A binder for this DUF695 domain-containing protein from Planctomycetaceae faces a mixed surface. Across the site's strands, loops and helix, hydrophobic side chains lie among charged ones, mostly acidic. Covering the former is generally favorable, while stripping water from the latter has a cost. The binder here is a nanobody, numbered sequentially along its chain, as is the target. All structures and outcomes below are computed predictions, untested by experiment.

Target sequence: MTEQPHEPEQEWLTATAMEDEYSVLFRLLPEIPQDISTADFPARVEIIWSYTSPNATGMPGPEDQQQMNQFEEQLVEIWLKTGLGHLTMLITGNQICEWQWYLRDAELALQVLNEALADAAPLPIEFHTEADPDWYAYSNFMEQVTA

Starting nanobody: QVQLVETGGGLVQPGGSLRLSCTASGFMIIMFAMNWVRQAPGKGLEWLSGISAFGGRTYYADSVKGRFTISRDNAKNTLYLQMNSLQPDDTAVYFCAKAKRRGRGRGLGLEELGYWGQGTQVTVSS

Modelled complex:
């Protein structure tokens, strides 16, 4: 079937903004999945990865990008595919990459991640959690981007 | 161009309340930690309160905890400070301030500030 191709599985919305003189790129879940209740994923977790840009753009170099891609794929395996969570935002620029997830249970999900990383070299990441059962941080941001 | 404009200051009696507003342009306030600071006559800057990027989480200096409430309306690109139970030693110029960088160190406190406005005068007097 090659007629009007169906859009691929829900693809991420791409957007840009500026932080000082650096571009910041967003990959955004375009809408809340129809088959979930946000109340089932009430724990908002920000994962902050710090890198050093090899140039004036503020974007990650190839090696950092590969490590961040591998980390994201690992999160998809342990959180998304297991039903523990949903990735809503990826924000990259000016020496920082940030993933925002909504999780069923932050403590359990972070335990699972710590176990998955037990034998790996330390990653340059921090975690910040808060309760957000209505996904307000996500929906409020999406209103600004799509307005 | 980053601009922050504070409004809502004025003269109030002890025990009174004021709500300060800070309208931002040139950036989206949801992306940064936002802060309130003040400078009393003859004193240095004092950090009062902060609110994290994208959320949620609010932080207060001990001197104002329980009396002041920070909030923001991301759609209006506006930060607020509700000030209750005001006392004469709350007299100061109040500034809203944007964190220097997204994400790092949560962007809270005096060392993290990158931009601030002209301020709005709050005077608490009988």
């Amino acid at each position: 079937m090659t007629e009007q191709p169906h859009e691929p599985e829900q693809e991420w919305l791409t957007a840009t903004a500026m932080e000082d003189e650096y571009s910041v790129l967003f990959r955004l879940l375009p809408e809340i999945p129809q088959d979930i209740s946000t109340a089932d994923f009430p724990a908002r977790v920000e994962i902050i990865w710090s890198y050093t840009s090899p140039n004036a753009t503020g974007m990650p170099g190839p090696e950092d990008q590969q490590q961040m891609n591998q980390f994201e794929e690992q999160l998809v395996e342990i959180w998304l595919k297991t039903g523990l969570g949903h990735l809503t935002m990826l924000i990259t620029g000016n020496q920082i990459c940030e993933w925002q997830w909504y999780l069923r249970d932050a403590e359990l999900a972070l335990q699972v991640l710590n176990e998955a990383l037990a034998d790996a070299a330390p990653l340059p990441i921090e975690f910040h959690t808060e309760a957000d059962p209505d996904w307000y941080a996500y929906s409020n941001f999406m209103e600004q981007v799509t307005a | 161009q980053v601009q922050l404009v504070e409004t809502g200051g004025g003269l109030v009696q002890p025990g009174g309340s004021l709500r300060l507003s800070c309208t931002a342009s040139g950036f989206m306030i949801i992306m940064f930690a936002m802060n309130w600071v003040r400078q009393a006559p003859g004193k240095g800057l004092e950090w009062l309160s902060g609110i994290s990027a994208f959320g949620g989480r609010t932080y207060y200096a001990d001197s104002v905890k329980g009396r002041f409430t920070i909030s923001r309306d991301n759609a209006k690109n506006t930060l607020y400070l509700q000030m209750n139970s005001l006392q004469p030693d709350d007299t100061a110029v109040y500034f809203c301030a944007k964190a220097k960088r997204r994400g790092r160190g949560r962007g809270l406190g005096l060392e993290e500030l990158g931009y601030w406005g002209q301020g709005t005068q709050v005077t608490v007097s009988s």

Each mutant is compared with its parent, the best design up to that point.

## Mutant 1

Q: The binder takes G to L at position 55 in CDR2 and R to G at position 106 in CDR3. G55 only grazes the target's R44 and E130, and R106 has no steady contact. Is predicted binding better or worse?

A: Better, and this mutant becomes the parent. L55 rests against target E130, D132 and Y136, while binder I30 gains contact with target N140, and binder R101 with target I96. Leucine plausibly covers surface that glycine leaves bare, although the effects of the two substitutions cannot be separated.

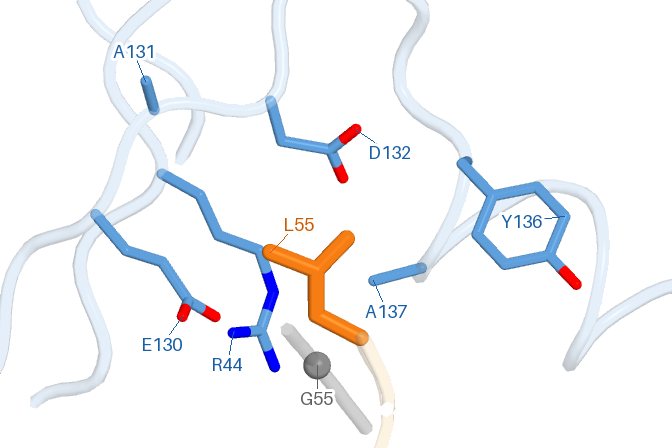
G to L at position 55, with the old residue gray, the new one orange, and target residues including E130, D132 and Y136 blue. Here and below, any dashes link polar atoms that lie close in one sampled model; only those that persist from model to model count as bonds in the text.

## Mutant 2

Q: M31 in CDR1 lies against the target's F26. Is modelled binding preserved, improved or reduced by M to R at position 31?

A: Greatly reduced, so the parent stays. No reliable bound arrangement emerges. A likely reason is that arginine brings a charge to a hydrophobic patch on the target's strands.

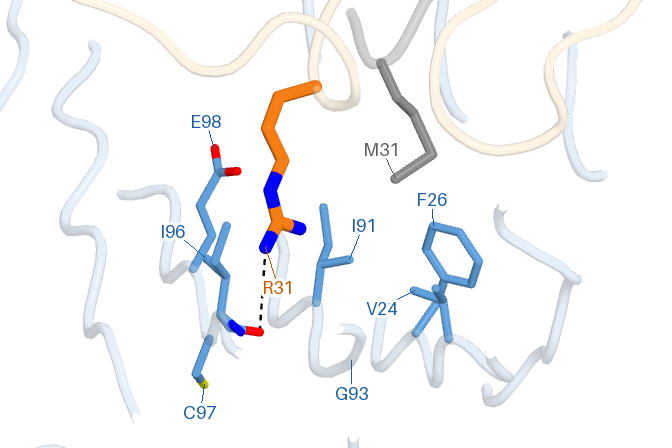
M to R at position 31, with target V24, F26 and I91.

## Mutant 3

Q: R102 in CDR3 touches target E19 and I96, forms a salt bridge with E19, and hydrogen-bonds to the backbone of G93 and I96. Does R to H at position 102 impair predicted binding?

A: Yes, and the parent is kept. H102 touches target I91 and I96 and retains the G93 bond, but loses the salt bridge and the I96 bond. Elsewhere, binder K98 pairs with target E19, and the backbone of binder A75 bonds to target Q144. Histidine is probably too short, and too seldom charged, to replace arginine.

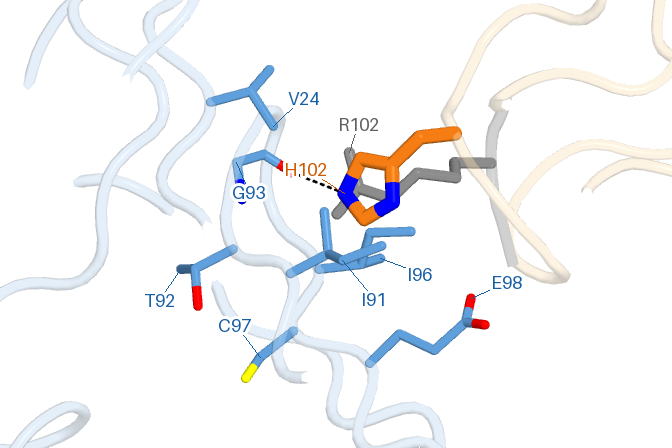
R to H at position 102, with target I91, G93 and I96.

## Mutant 4

Q: In CDR1, M31 touches target F26 and F32 touches target E19. Would I regret ordering M to Y at position 31 with F to G at position 32?

A: Probably, since predicted binding gets far worse, and neither substitution is kept. The binder cannot be placed with confidence. Tyrosine may fit methionine's space poorly, while glycine removes a ring and loosens the loop. Either could be responsible.

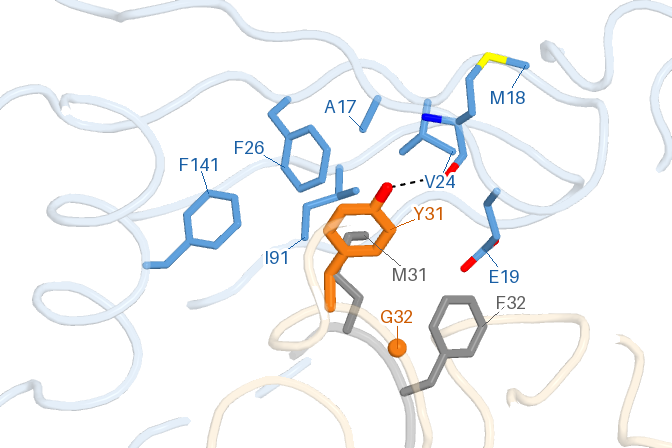
M to Y at position 31 and F to G at position 32, with target E19, F26 and F141.

## Mutant 5

Q: In CDR3, R101 leans on target I96 and R104 brushes target H128. Do R to P at position 101 and R to K at position 104 leave computed binding better or worse?

A: Far worse, and the parent stands. There is no dependable complex to inspect. Proline removes a charge and restricts the backbone, perhaps displacing the binder's neighboring R102, but the lysine may contribute too.

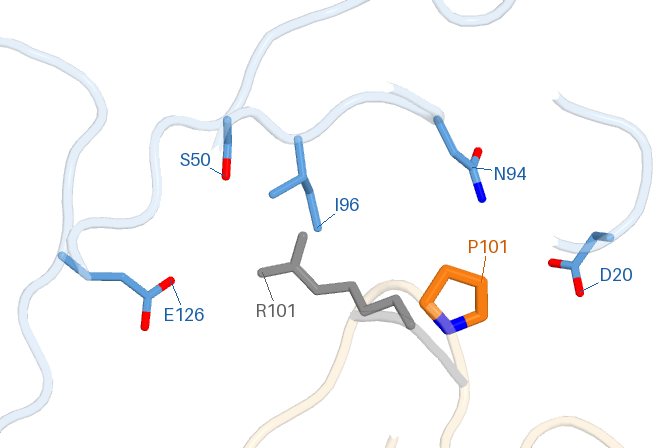
R to P at position 101, laid onto the parent's pose, with target N94, I96 and E126.

## Mutant 6

Q: The parent's M31 sits against target F26. Is predicted binding preserved, improved or reduced following M to F at position 31?

A: Reduced, so methionine remains. F31 touches target F26 and F141, but binder I30 loses contact with target N140. Hydrophobicity alone seems insufficient, and a flexible chain may fit here better than a rigid ring.

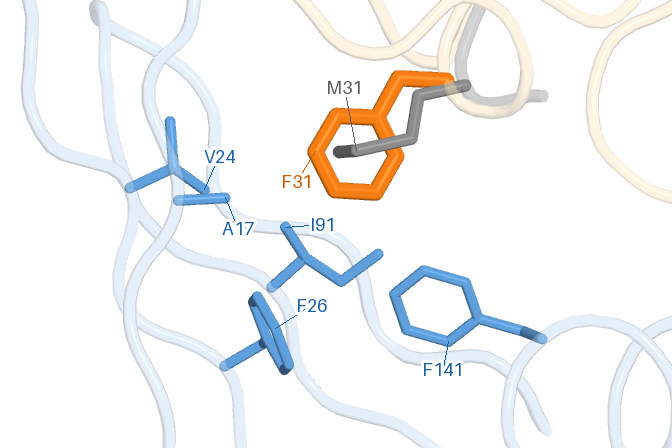
M to F at position 31, with target F26, I91 and F141.

## Mutant 7

Q: Binder L55 covers target E130, D132 and Y136, and the backbone of G105 in CDR3 hydrogen-bonds to target H128. Do L to G at position 55 and G to S at position 105 impair modelled binding?

A: Yes, and both are dropped. G55 merely skims target R44 and E130, and binder R57 loses its salt bridge to E130. S105 lacks the H128 bond and only grazes target E126. The result fits a useful role for leucine without isolating it.

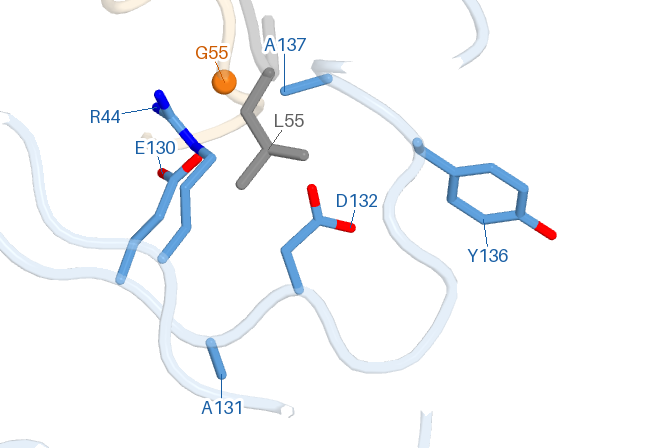
L to G at position 55, with target R44, E130, D132 and Y136.

## Mutant 8

Q: Binder F32 touches target E19, while F54 in CDR2 nestles against target M89, I91 and F141. Would I regret ordering F to A at position 32 with F to N at position 54?

A: Probably, as binding is predicted to be far worse. The parent is retained. A32 has no steady contact, and N54 trades hydrophobic packing for a hydrogen bond to target E46. Binder M28 and N74 lose target Q144, and binder L55 loses target Y136. Removing both rings likely leaves the interface underfilled, though each one's share is unknown.

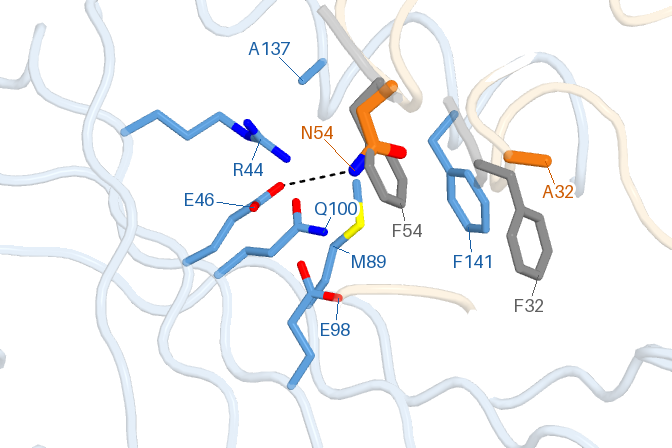
F to N at position 54 and F to A at position 32, with target E46, M89 and F141.

## Mutant 9

Q: Binder F54 contacts target M89, I91 and F141, and G103 in CDR3 lightly touches target I48, E98, E126 and H128. Do F to L at position 54 and G to S at position 103 make expected binding better or worse?

A: Worse, so neither is carried forward. L54 meets target A137 and F141 but not M89 or I91, and S103 just reaches target E46. Binder M28 and N74 again lose target Q144. Leucine may fill the space less fully than a ring, or serine may disturb CDR3.

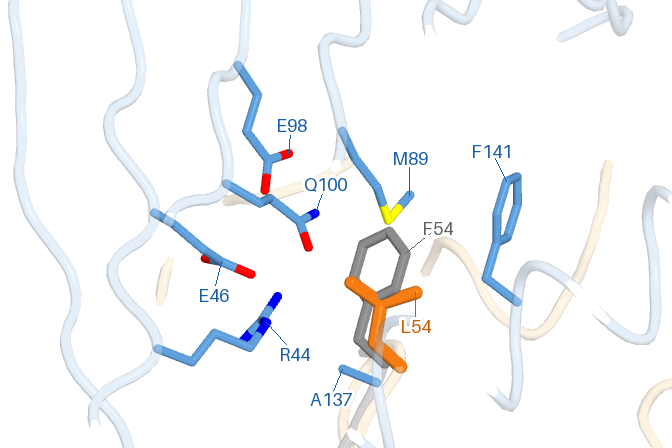
F to L at position 54, with target M89, A137 and F141.

## Mutant 10

Q: Binder R102 links target E19 with the backbone of G93 and I96. Is predicted binding preserved, improved or reduced by R to A at position 102?

A: Sharply reduced, leaving the parent in place. No credible docking is found. Alanine offers neither charge nor side-chain hydrogen bonds, and together with the milder loss from histidine, this suggests that arginine anchors CDR3.

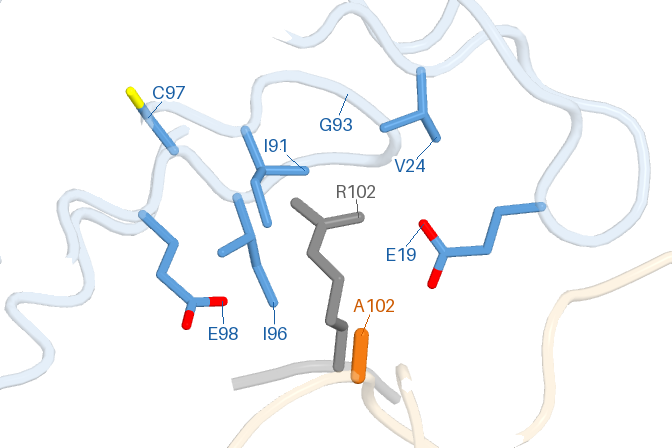
R to A at position 102, laid onto the parent's pose, with target E19, G93 and I96.

## Mutant 11

Q: Binder L55 rests on target E130, D132 and Y136, while binder G103 skims the target's strands. Do L to V at position 55 and G to P at position 103 impair computed binding?

A: Yes, and the parent continues. V55 touches target R44, E130, D132 and A137 but not Y136, and P103 grazes target E46 and I48. Binder F54 gains target A137, while binder R101 loses target I96. Valine's shorter reach or proline's stiffness could be the cause, and the contacts do not settle which.

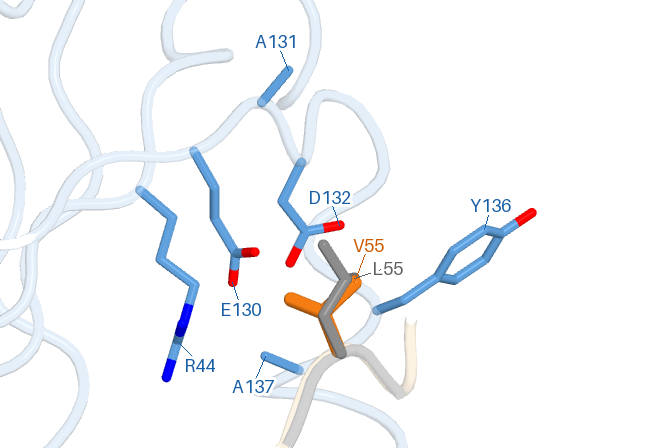
L to V at position 55, with target R44, E130, D132, Y136 and A137.

## Mutant 12

Q: Binder F54 lies among target M89, I91 and F141. Is F to E at position 54 something I would regret ordering?

A: Probably, because predicted binding becomes far worse, and the mutant is set aside. E54 forms a salt bridge with target R44, hydrogen-bonds to Q100 and touches A137. These contacts apparently cannot repay the lost aromatic packing and the cost of burying a carboxylate.

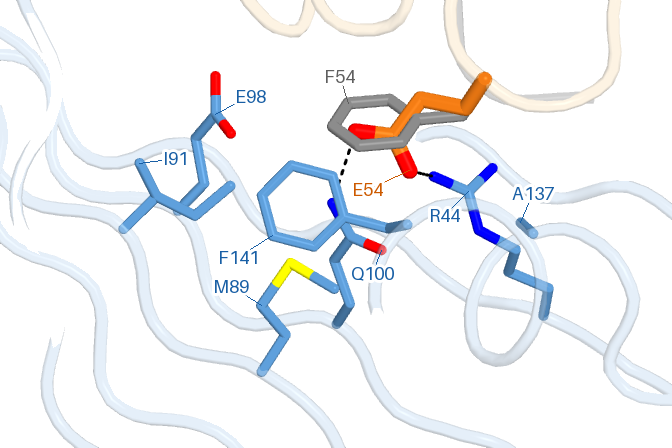
F to E at position 54, with target R44, Q100, A137 and F141.

## Mutant 13

Q: With binder F54 still against target M89, I91 and F141, does F to Y at position 54 leave predicted binding better or worse?

A: Better, making this the new parent. Y54 lies against target R44, Q100 and F141 and hydrogen-bonds to E98. Binder R102 gains contact with target E98, and binder R104 gains packing and a backbone hydrogen bond with target E46, although binder M28 and N74 lose target Q144. Tyrosine likely suits this spot by keeping the ring while offering an uncharged hydroxyl to its polar edge.

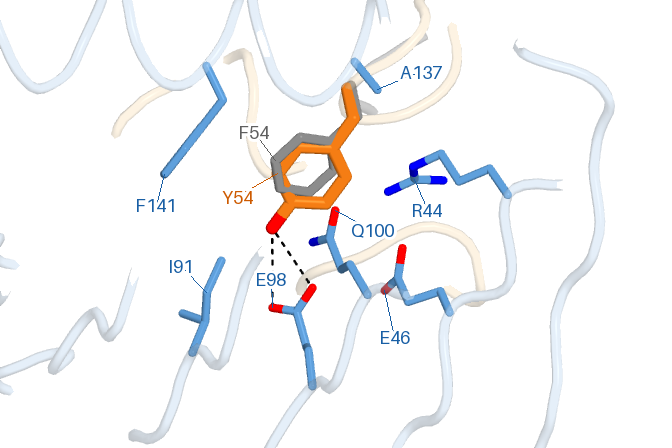
F to Y at position 54, with target R44, E98, Q100 and F141.

## Mutant 14

Q: G26 in CDR1 shares a backbone-to-backbone hydrogen bond with D20 in a target loop. Is modelled binding preserved, improved or reduced by G to S at position 26?

A: Improved, and this mutant becomes the parent. S26 keeps the backbone bond and adds a side-chain bond to D20. Binder K98 now forms a salt bridge with that aspartate and binder Y115 presses against it, while binder V2 loses touch with it. The small hydroxyl probably helps organize polar partners around D20.

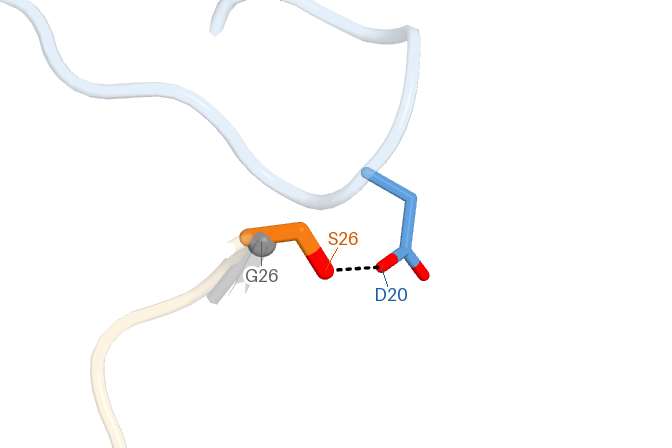
G to S at position 26, with target D20.

## Mutant 15

Q: Binder S26 bonds to target D20, and binder L55 now covers target E130, D132, Y136 and A137. Do S to G at position 26 and L to V at position 55 impair predicted binding?

A: Yes, so the parent holds. G26 keeps only the backbone bond, and V55 reaches only target E130 and D132. Binder V2 regains target D20, but binder K98 loses its salt bridge there and binder M31 loses target I91. Undoing the serine likely explains at least part of the decline, leaving valine's share uncertain.

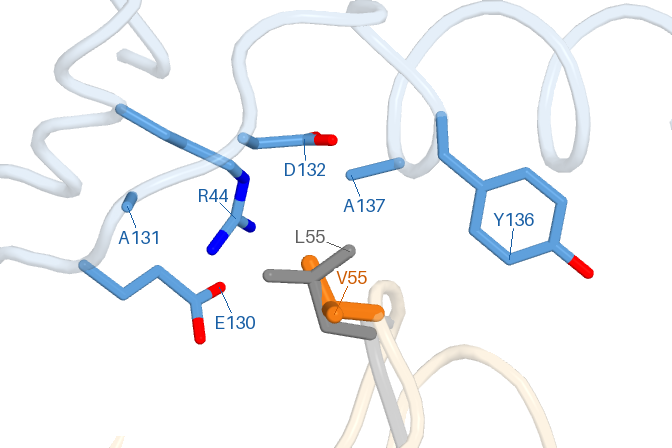
L to V at position 55, with target E130, D132, Y136 and A137.

## What the target wants

The best design is mutant 14, predicted to bind far better than the start, with a confidently modelled interface. It carries G to S at position 26, F to Y at position 54, G to L at position 55 and R to G at position 106.

Final sequence: QVQLVETGGGLVQPGGSLRLSCTASSFMIIMFAMNWVRQAPGKGLEWLSGISAYLGRTYYADSVKGRFTISRDNAKNTLYLQMNSLQPDDTAVYFCAKAKRRGRGGGLGLEELGYWGQGTQVTVSS

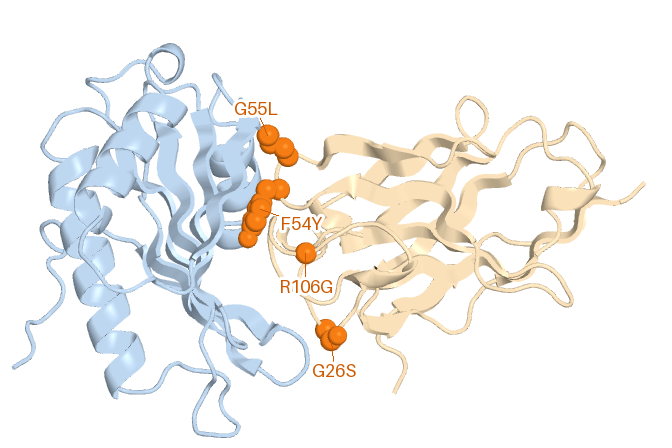
The final complex, with the target pale blue, the binder pale orange, and side chains that differ from the start as orange spheres.

The predictions favor an interface built on binder positions 31, 54 and 102. Position 31 does best with flexible, hydrophobic methionine against target F26, I91 and F141. Position 54 favors an aromatic ring, especially tyrosine, which bonds to target E98 and Q100 in the final model. Position 102 favors arginine, which pairs with target E19 and E98 while bonding to the target backbone. Serine at 26 adds support at target D20, and leucine at 55 appears useful for reaching the target helix at Y136, though it is never tested alone.

The predictions disfavor arginine or a ring at 31, glutamate at 54, and shorter residues at 102. With less certainty, because the substitutions come in pairs, they also disfavor shrinking residues 32, 54 or 55, placing proline at 101 or 103, and placing serine at 103 or 105. At this site, new polar contacts seem to help most when the hydrophobic packing survives alongside them.